The binder covers a largely hydrophobic surface on a PIN domain-containing protein from Pseudomonadota, where helices, strands and loops come together.

Target sequence: MRLLISDANILIDMEAGALMETLFQLPMQFGIPDLLYYEEIEPGSPGLEDLGLQVMEVSGDFVAYAEQLPGQHNHLLPAKSGPKPSYNDYLALALAKQETCTLLTGDANLRIVANKEHVNVMGTIGLLIST

Starting binder: QSIEELEEEKMQFEEVLETLEKRIEKAKKENSEESRKIARSLRFLLEFVEEIIEEVDEELEEIENN

Computed backbone of the complex, before any changes:
Amino acid sequence: MRLLISDANILIDMEAGALMETLFQLPMQFGIPDLLYYEEIEPGSPGLEDLGLQVMEVSGDFVAYAEQLPGQHNHLLPAKSGPKPSYNDYLALALAKQETCTLLTGDANLRIVANKEHVNVMGTIGLLIST
Amino acid sequence: QSIEELEEEKMQFEEVLETLEKRIEKAKKENSEESRKIARSLRFLLEFVEEIIEEVDEELEEIENN
């Protein structure tokens, strides 16, 4: 069964669209960084582990890797593609690299960085979900 | 990773796609403000599932070309 690493915005958008249960009924697995889960997801959506969300540890080496990505990439990102990825977005990318998994994101800038870091990316641009 | 495993996975996602299409059609018939929001969210999931099916097809093609 496929495992994808999700960014926070995908999960937030699914909650807002009332599709969280539909997402976890797909024949696949979803993971996120433990730090991201506790900071951004658990306060608003505490039952996701019961639905099958895998809260995954980012090793110290990959936390250090994530910390370097803003300095390496943020100045190269086009302004028209939206805001720079957050630290938690970079943790999701780092987890995807640690696990050799595809990153699920609708963020154009995070996709640009993931491609440069040779992490496969999936997810349609979030224009269809924005209010 | 086998052809049989990938074909089974593709069939599972094609069944999901069929279900999502039916739910989108139902939401469009209701045509309320709330059902239109639901239809947009279902469309996102449908496009996501289509992307997964395309990736599975690419993996099958790679195996068949080797």

The binder's first helix runs past target T22, L26 and P27. Its second lays F44, L45 and F48 across a patch that includes target M14, L19, M28 and M122, while binder E9 and E59 form salt bridges with target R2. All structures and binding changes described here come from computation, not measurement.

## Round 1: K22→G

Binder K22, in the first helix, has no lasting contact with the target. With K22→G the design scores level with the start. Glycine makes no contact either, and the mutation is not kept.

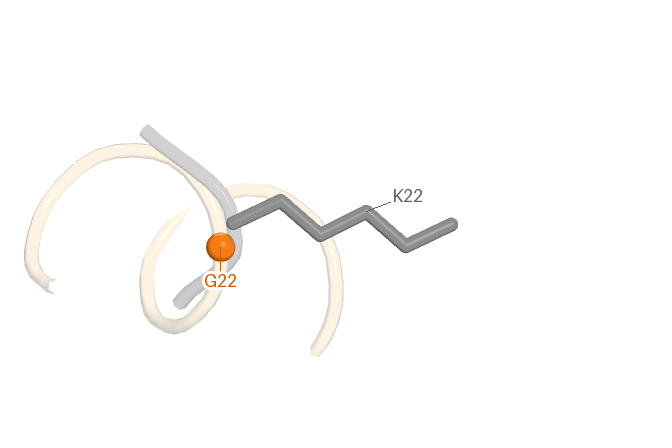
K22→G, with no target residue near enough to draw; close-ups show old side chains in gray, new ones in orange and target residues in blue. Throughout, dashed lines are the polar contacts of just the one model drawn; the text goes by what most predictions agree on, which may be fewer bonds.

## Round 2: E47→D

E47→D shortens a second-helix residue that grazes target T124 and L128. Predicted binding is essentially unchanged. Aspartate loses these marginal contacts, which apparently contribute little here, and the start remains the current lead.

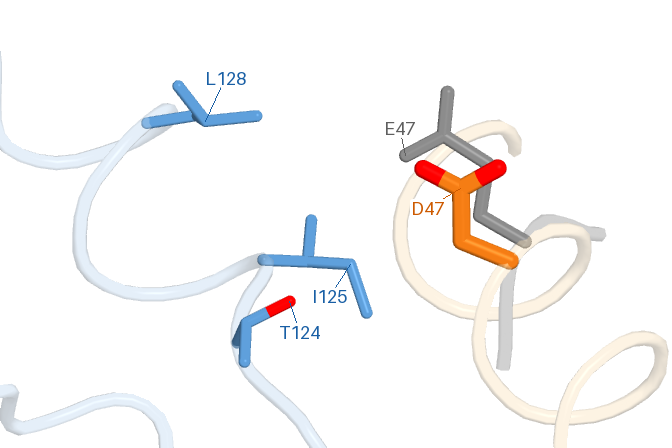
E47→D with target T124, I125 and L128.

## Round 3: R40→F + E55→D + E59→S

In the binder's second helix, R40 has no stable contact, E55 rests against target M122, and E59 pairs with target R2. The triple mutant scores about the same and is set aside. F40 brushes target I129, S59 makes no contact, and binder E9 fits less closely against R2. D55 now bridges to R2, perhaps compensating for E59.

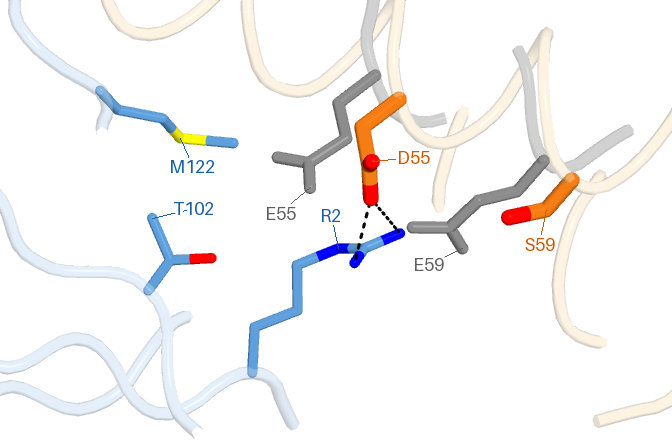
E55→D and E59→S with target R2, T102 and M122.

## Round 4: R23→E

R23→E reverses the charge of a first-helix residue that hydrogen-bonds to target T22. The variant scores below the current lead. Its placement on the target is uncertain, so contacts cannot explain the loss, though negative charge may be unwelcome here.

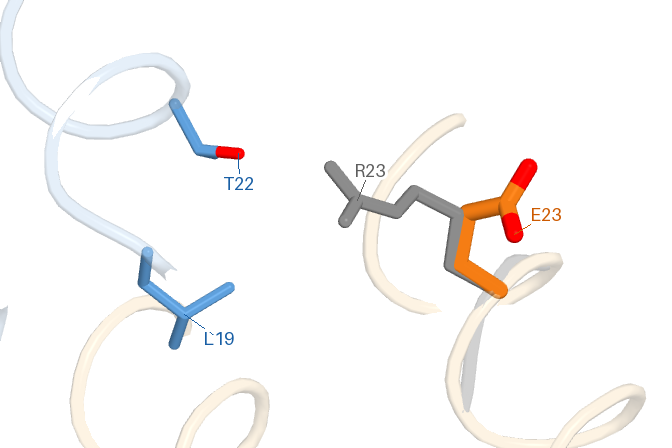
R23→E with target L19 and T22, the variant laid onto the earlier design's pose.

## Round 5: S41→R + E51→R

Binder S41 touches target L19, while E51 lies against target M122 and hydrogen-bonds to the G123 backbone. The modelled interface deteriorates with arginine at both positions. R41 adds contact with target G17, and R51 keeps M122 but loses the hydrogen bond. That loss, or added charge beside nonpolar residues, could be responsible.

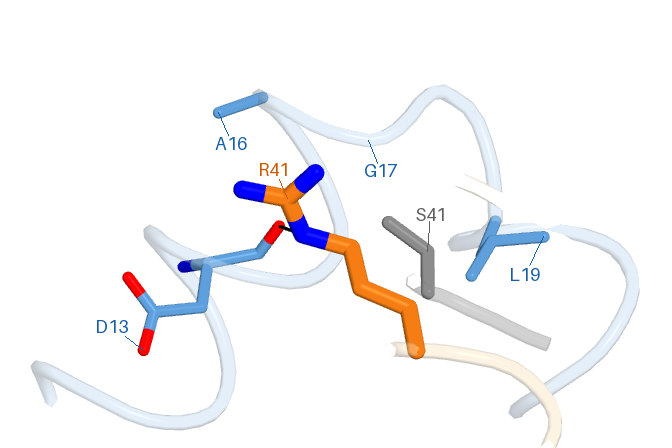
S41→R with target D13, A16, G17 and L19.

## Round 6: E9→V

Binder E9 lies along target R2 and forms a salt bridge with it. E9→V is predicted to weaken binding. No reliable pose emerges, but valine cannot pair with arginine, so losing the acid is a plausible cause.

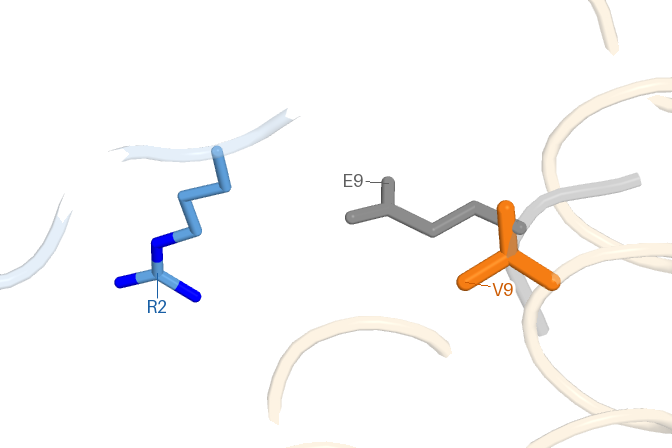
E9→V with target R2.

## Round 7: E9→D + E55→I

These mutations shorten the binder's acid beside target R2 and make its contact with target M122 purely hydrophobic. Together they score below the current lead, which is still the start. The pose is too uncertain to interpret, and neither mutation can be singled out.

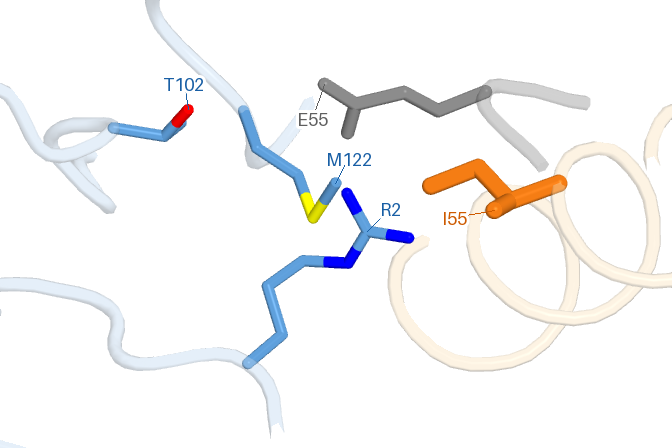
E55→I with target R2, T102 and M122.

## Round 8: I38→N

Binder I38, in the second helix, has no persistent target contact. I38→N is predicted to strengthen binding greatly and becomes the current lead. The new amide hydrogen-bonds to the backbone of target G17, and binder F44 gains contacts with target L104, G123 and T124. A polar side chain here may help the helix settle and seat its aromatic ring more fully.

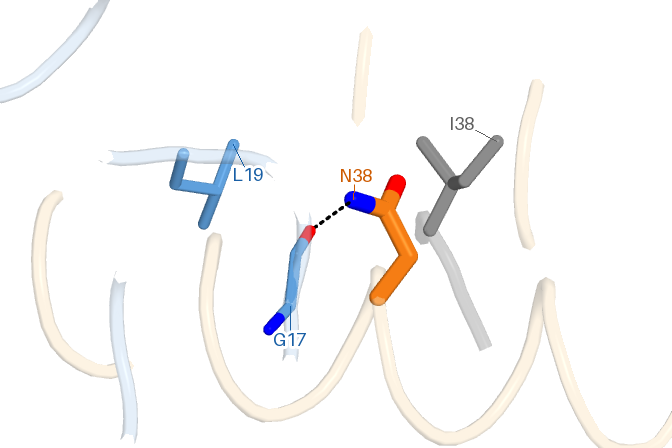
I38→N with target G17 and L19.

## Round 9: E55→M

In the current lead, binder E55 both touches target M122 and bridges to target R2. E55→M scores lower and is dropped. Methionine touches both partners but cannot form the salt bridge. Farther away, binder N38 loses its hydrogen bond and F44 loses target I10 and L104, suggesting that the whole helix shifts.

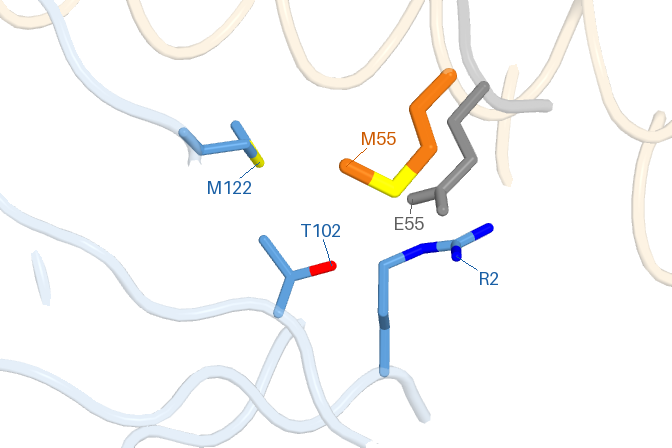
E55→M with target R2, T102 and M122.

## Round 10: Q1→W + F44→Y + E55→I

Binder Q1, at the chain's tip, grazes target R2, and E55 contacts R2 and M122. Binder F44 nestles among target I10, L104, G123, T124, L127 and L128. The modelled interface deteriorates sharply. W1 meets target M1, I55 keeps only M122, and Y44 keeps only L128; the hydrogen bonds from binder N38 and E47 also disappear. Tyrosine's hydroxyl may suit this enclosed site poorly, although its effect is not isolated.

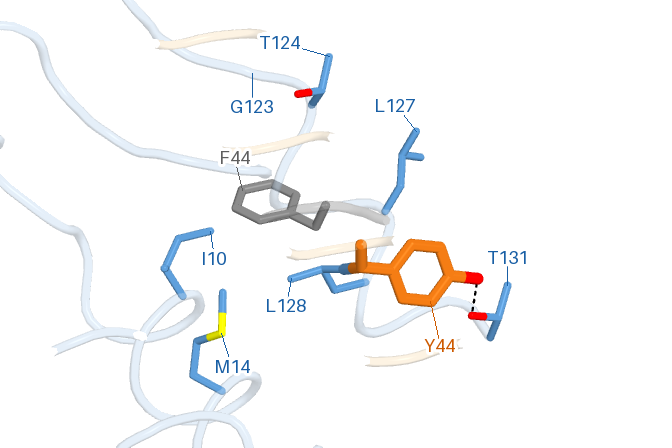
F44→Y with target I10, M14, G123, T124, L127, L128 and T131.

## Round 11: K37→G

K37→G removes a second-helix side chain that has no regular partner on the target. The result scores far below the current lead. Glycine makes no contact either, yet neighbouring N38 loses its hydrogen bond and binder F44 loses target L104 and G123. Glycine favors helices poorly and may loosen this stretch.

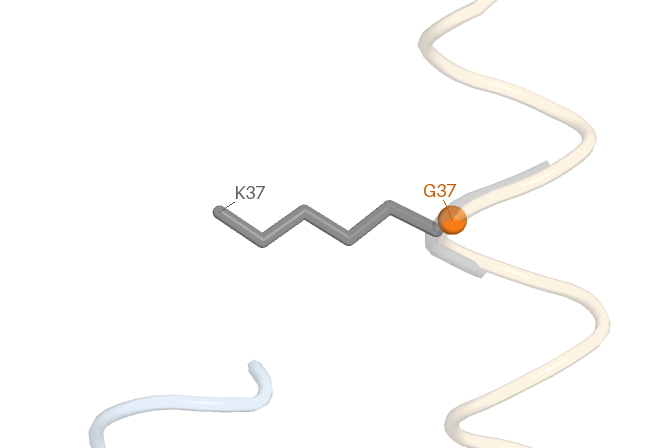
K37→G, the old binder laid onto the new pose, with no target residue near enough to draw.

## Round 12: E9→D + N38→K + L45→V

Binder E9 pairs with target R2, N38 bonds to the target G17 backbone, and L45 lies against target M14 and L19. The combination is predicted to weaken binding substantially. D9 only skims R2, K38 finds no partner, and V45 moves to target T22 and L26. Binder V16 and R23 also lose contacts. Undoing the N38 gain and shrinking a central hydrophobic residue may both matter.

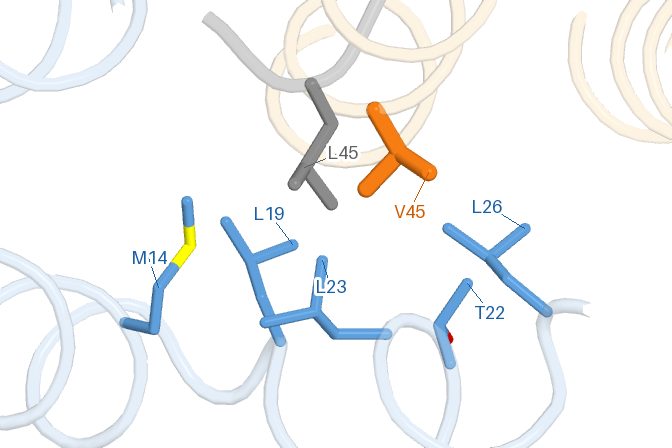
L45→V with target M14, L19, T22, L23 and L26.

## Round 13: R23→L + S41→M

Binder R23 hydrogen-bonds to target T22, and the small S41 touches target L19. The modelled interface improves, and both mutations enter the current lead. Binder L23 has no stable contact, but M41 reaches target D13, M14, G17, L128 and I129. Binder K37 now meets target I129, and R40 bonds to the target L127 backbone. Methionine's flexible, uncharged chain probably fills space that serine leaves empty, though it is not tested alone.

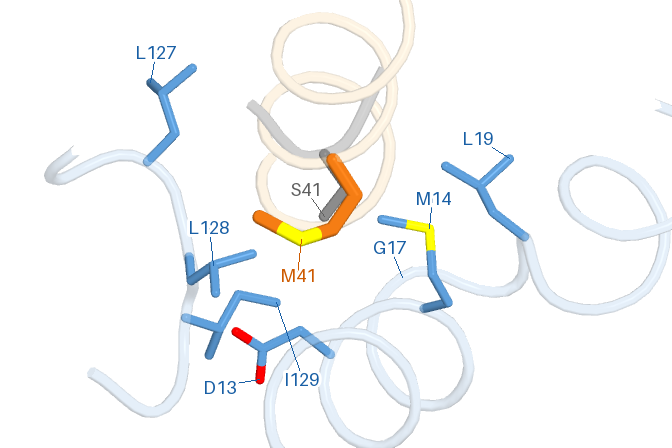
S41→M with target D13, M14, G17, L19, L127, L128 and I129.

## Round 14: F13→Y + L42→A + E55→I

Binder F13 rests on target P27 and M28, and L42 on target L19. Binder E55 contacts target R2, N120 and M122. This variant scores above the current lead and replaces it. Y13 lies against target L26 and P27, A42 retains L19, and I55 retains only M122. Binder L20, R40 and M41 gain contacts with target T22, I129 and A16, respectively, while N38 loses its hydrogen bond. Broader packing may outweigh the lost polar bonds. E55→I also appears in two lower-scoring variants, so its own contribution is unclear.

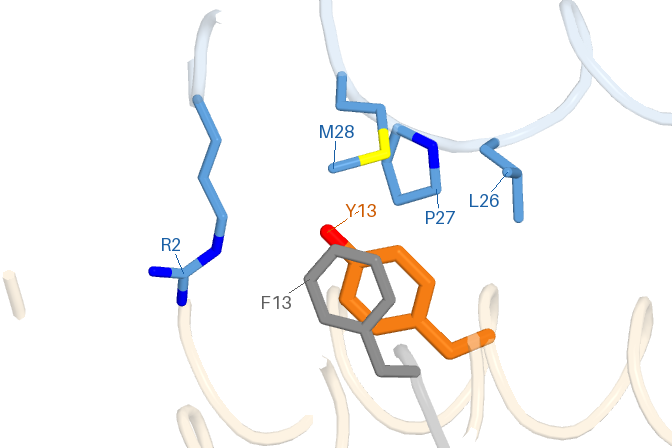
F13→Y with target R2, L26, P27 and M28.

## Round 15: L45→F + E47→D

Binder L45 fits against target M14, T22 and L23, and E47 now hydrogen-bonds to target T124. Predicted binding weakens markedly, and the pair is discarded. F45 adds target L19 and L26, but D47 loses its hydrogen bond, and binder L20, K37 and R40 lose interactions. The larger ring may displace the helices, or aspartate may be too short for a role that position 47 lacks in round 2.

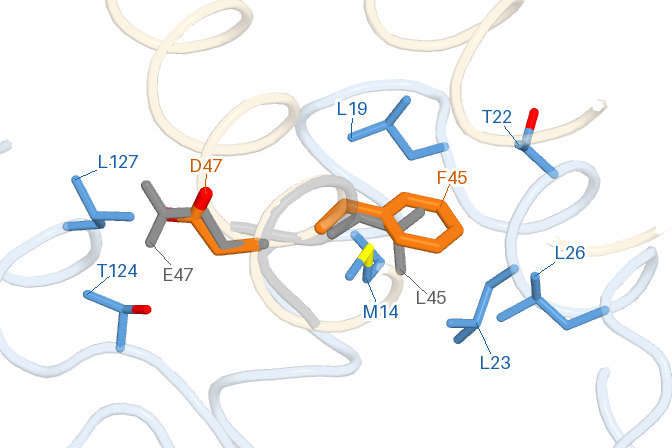
L45→F and E47→D with target M14, L19, T22, L23, L26, T124 and L127.

## Round 16: E9→D

Binder E9 bridges to target R2 and touches target P27. With E9→D alone, the design scores on a par with the current lead, which stays in place. Aspartate keeps P27 but loses the salt bridge, suggesting that this pairing is dispensable by now.

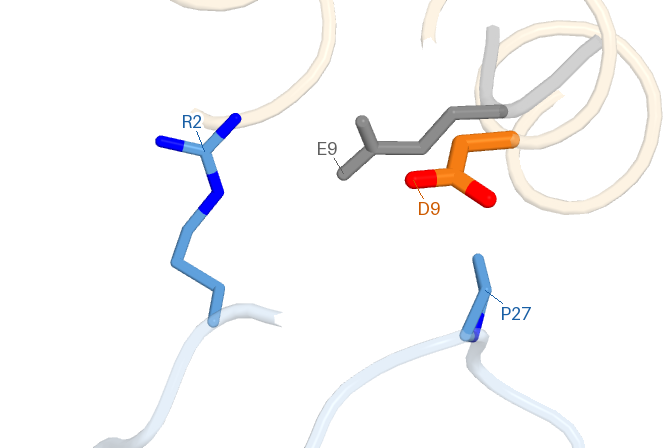
E9→D with target R2 and P27.

## What the target wants

The best design comes from round 14 and carries F13→Y, R23→L, I38→N, S41→M, L42→A and E55→I. It scores far above the start, with a confidently modelled interface.

Final binder: QSIEELEEEKMQYEEVLETLEKLIEKAKKENSEESRKNARMARFLLEFVEEIIEIVDEELEEIENN

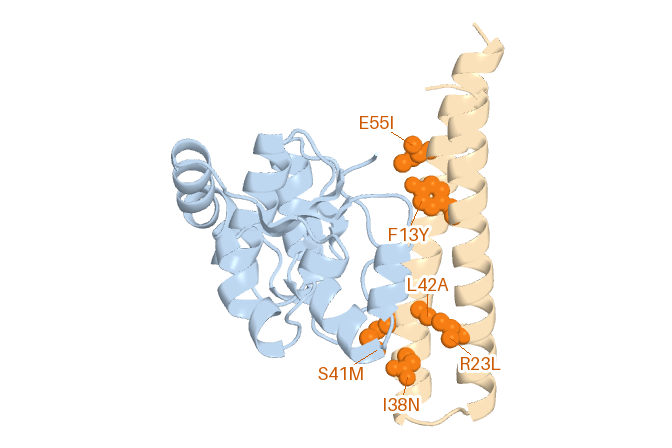
The final complex, target pale blue and binder pale orange, with side chains that differ from the start as orange spheres.

The predictions favor a hydrophobic face on the binder's second helix. Phenylalanine at 44 fits among target I10, L104 and residues from G123 to L128. Leucine at 45 covers target M14, T22 and L23, and methionine at 41 extends toward target G17 and I129. Binder F48, never varied, spans target L4, L26, M28, F30, L104 and M122. On the first helix, an aromatic residue at 13 and valine at 16 cover target L26 and P27.

Around this core, the predictions favor asparagine at binder position 38, the clearest single gain even though its hydrogen bond does not persist. They also support an acid at 9 near target R2 and glutamate at 47 for target T124.

They argue against glycine at binder position 37, valine at 9, glutamate at 23 and methionine at 55. Tyrosine at 44, resizing the leucine at 45, and arginine at 41 and 51 also look unfavorable, though each is tested only in combination.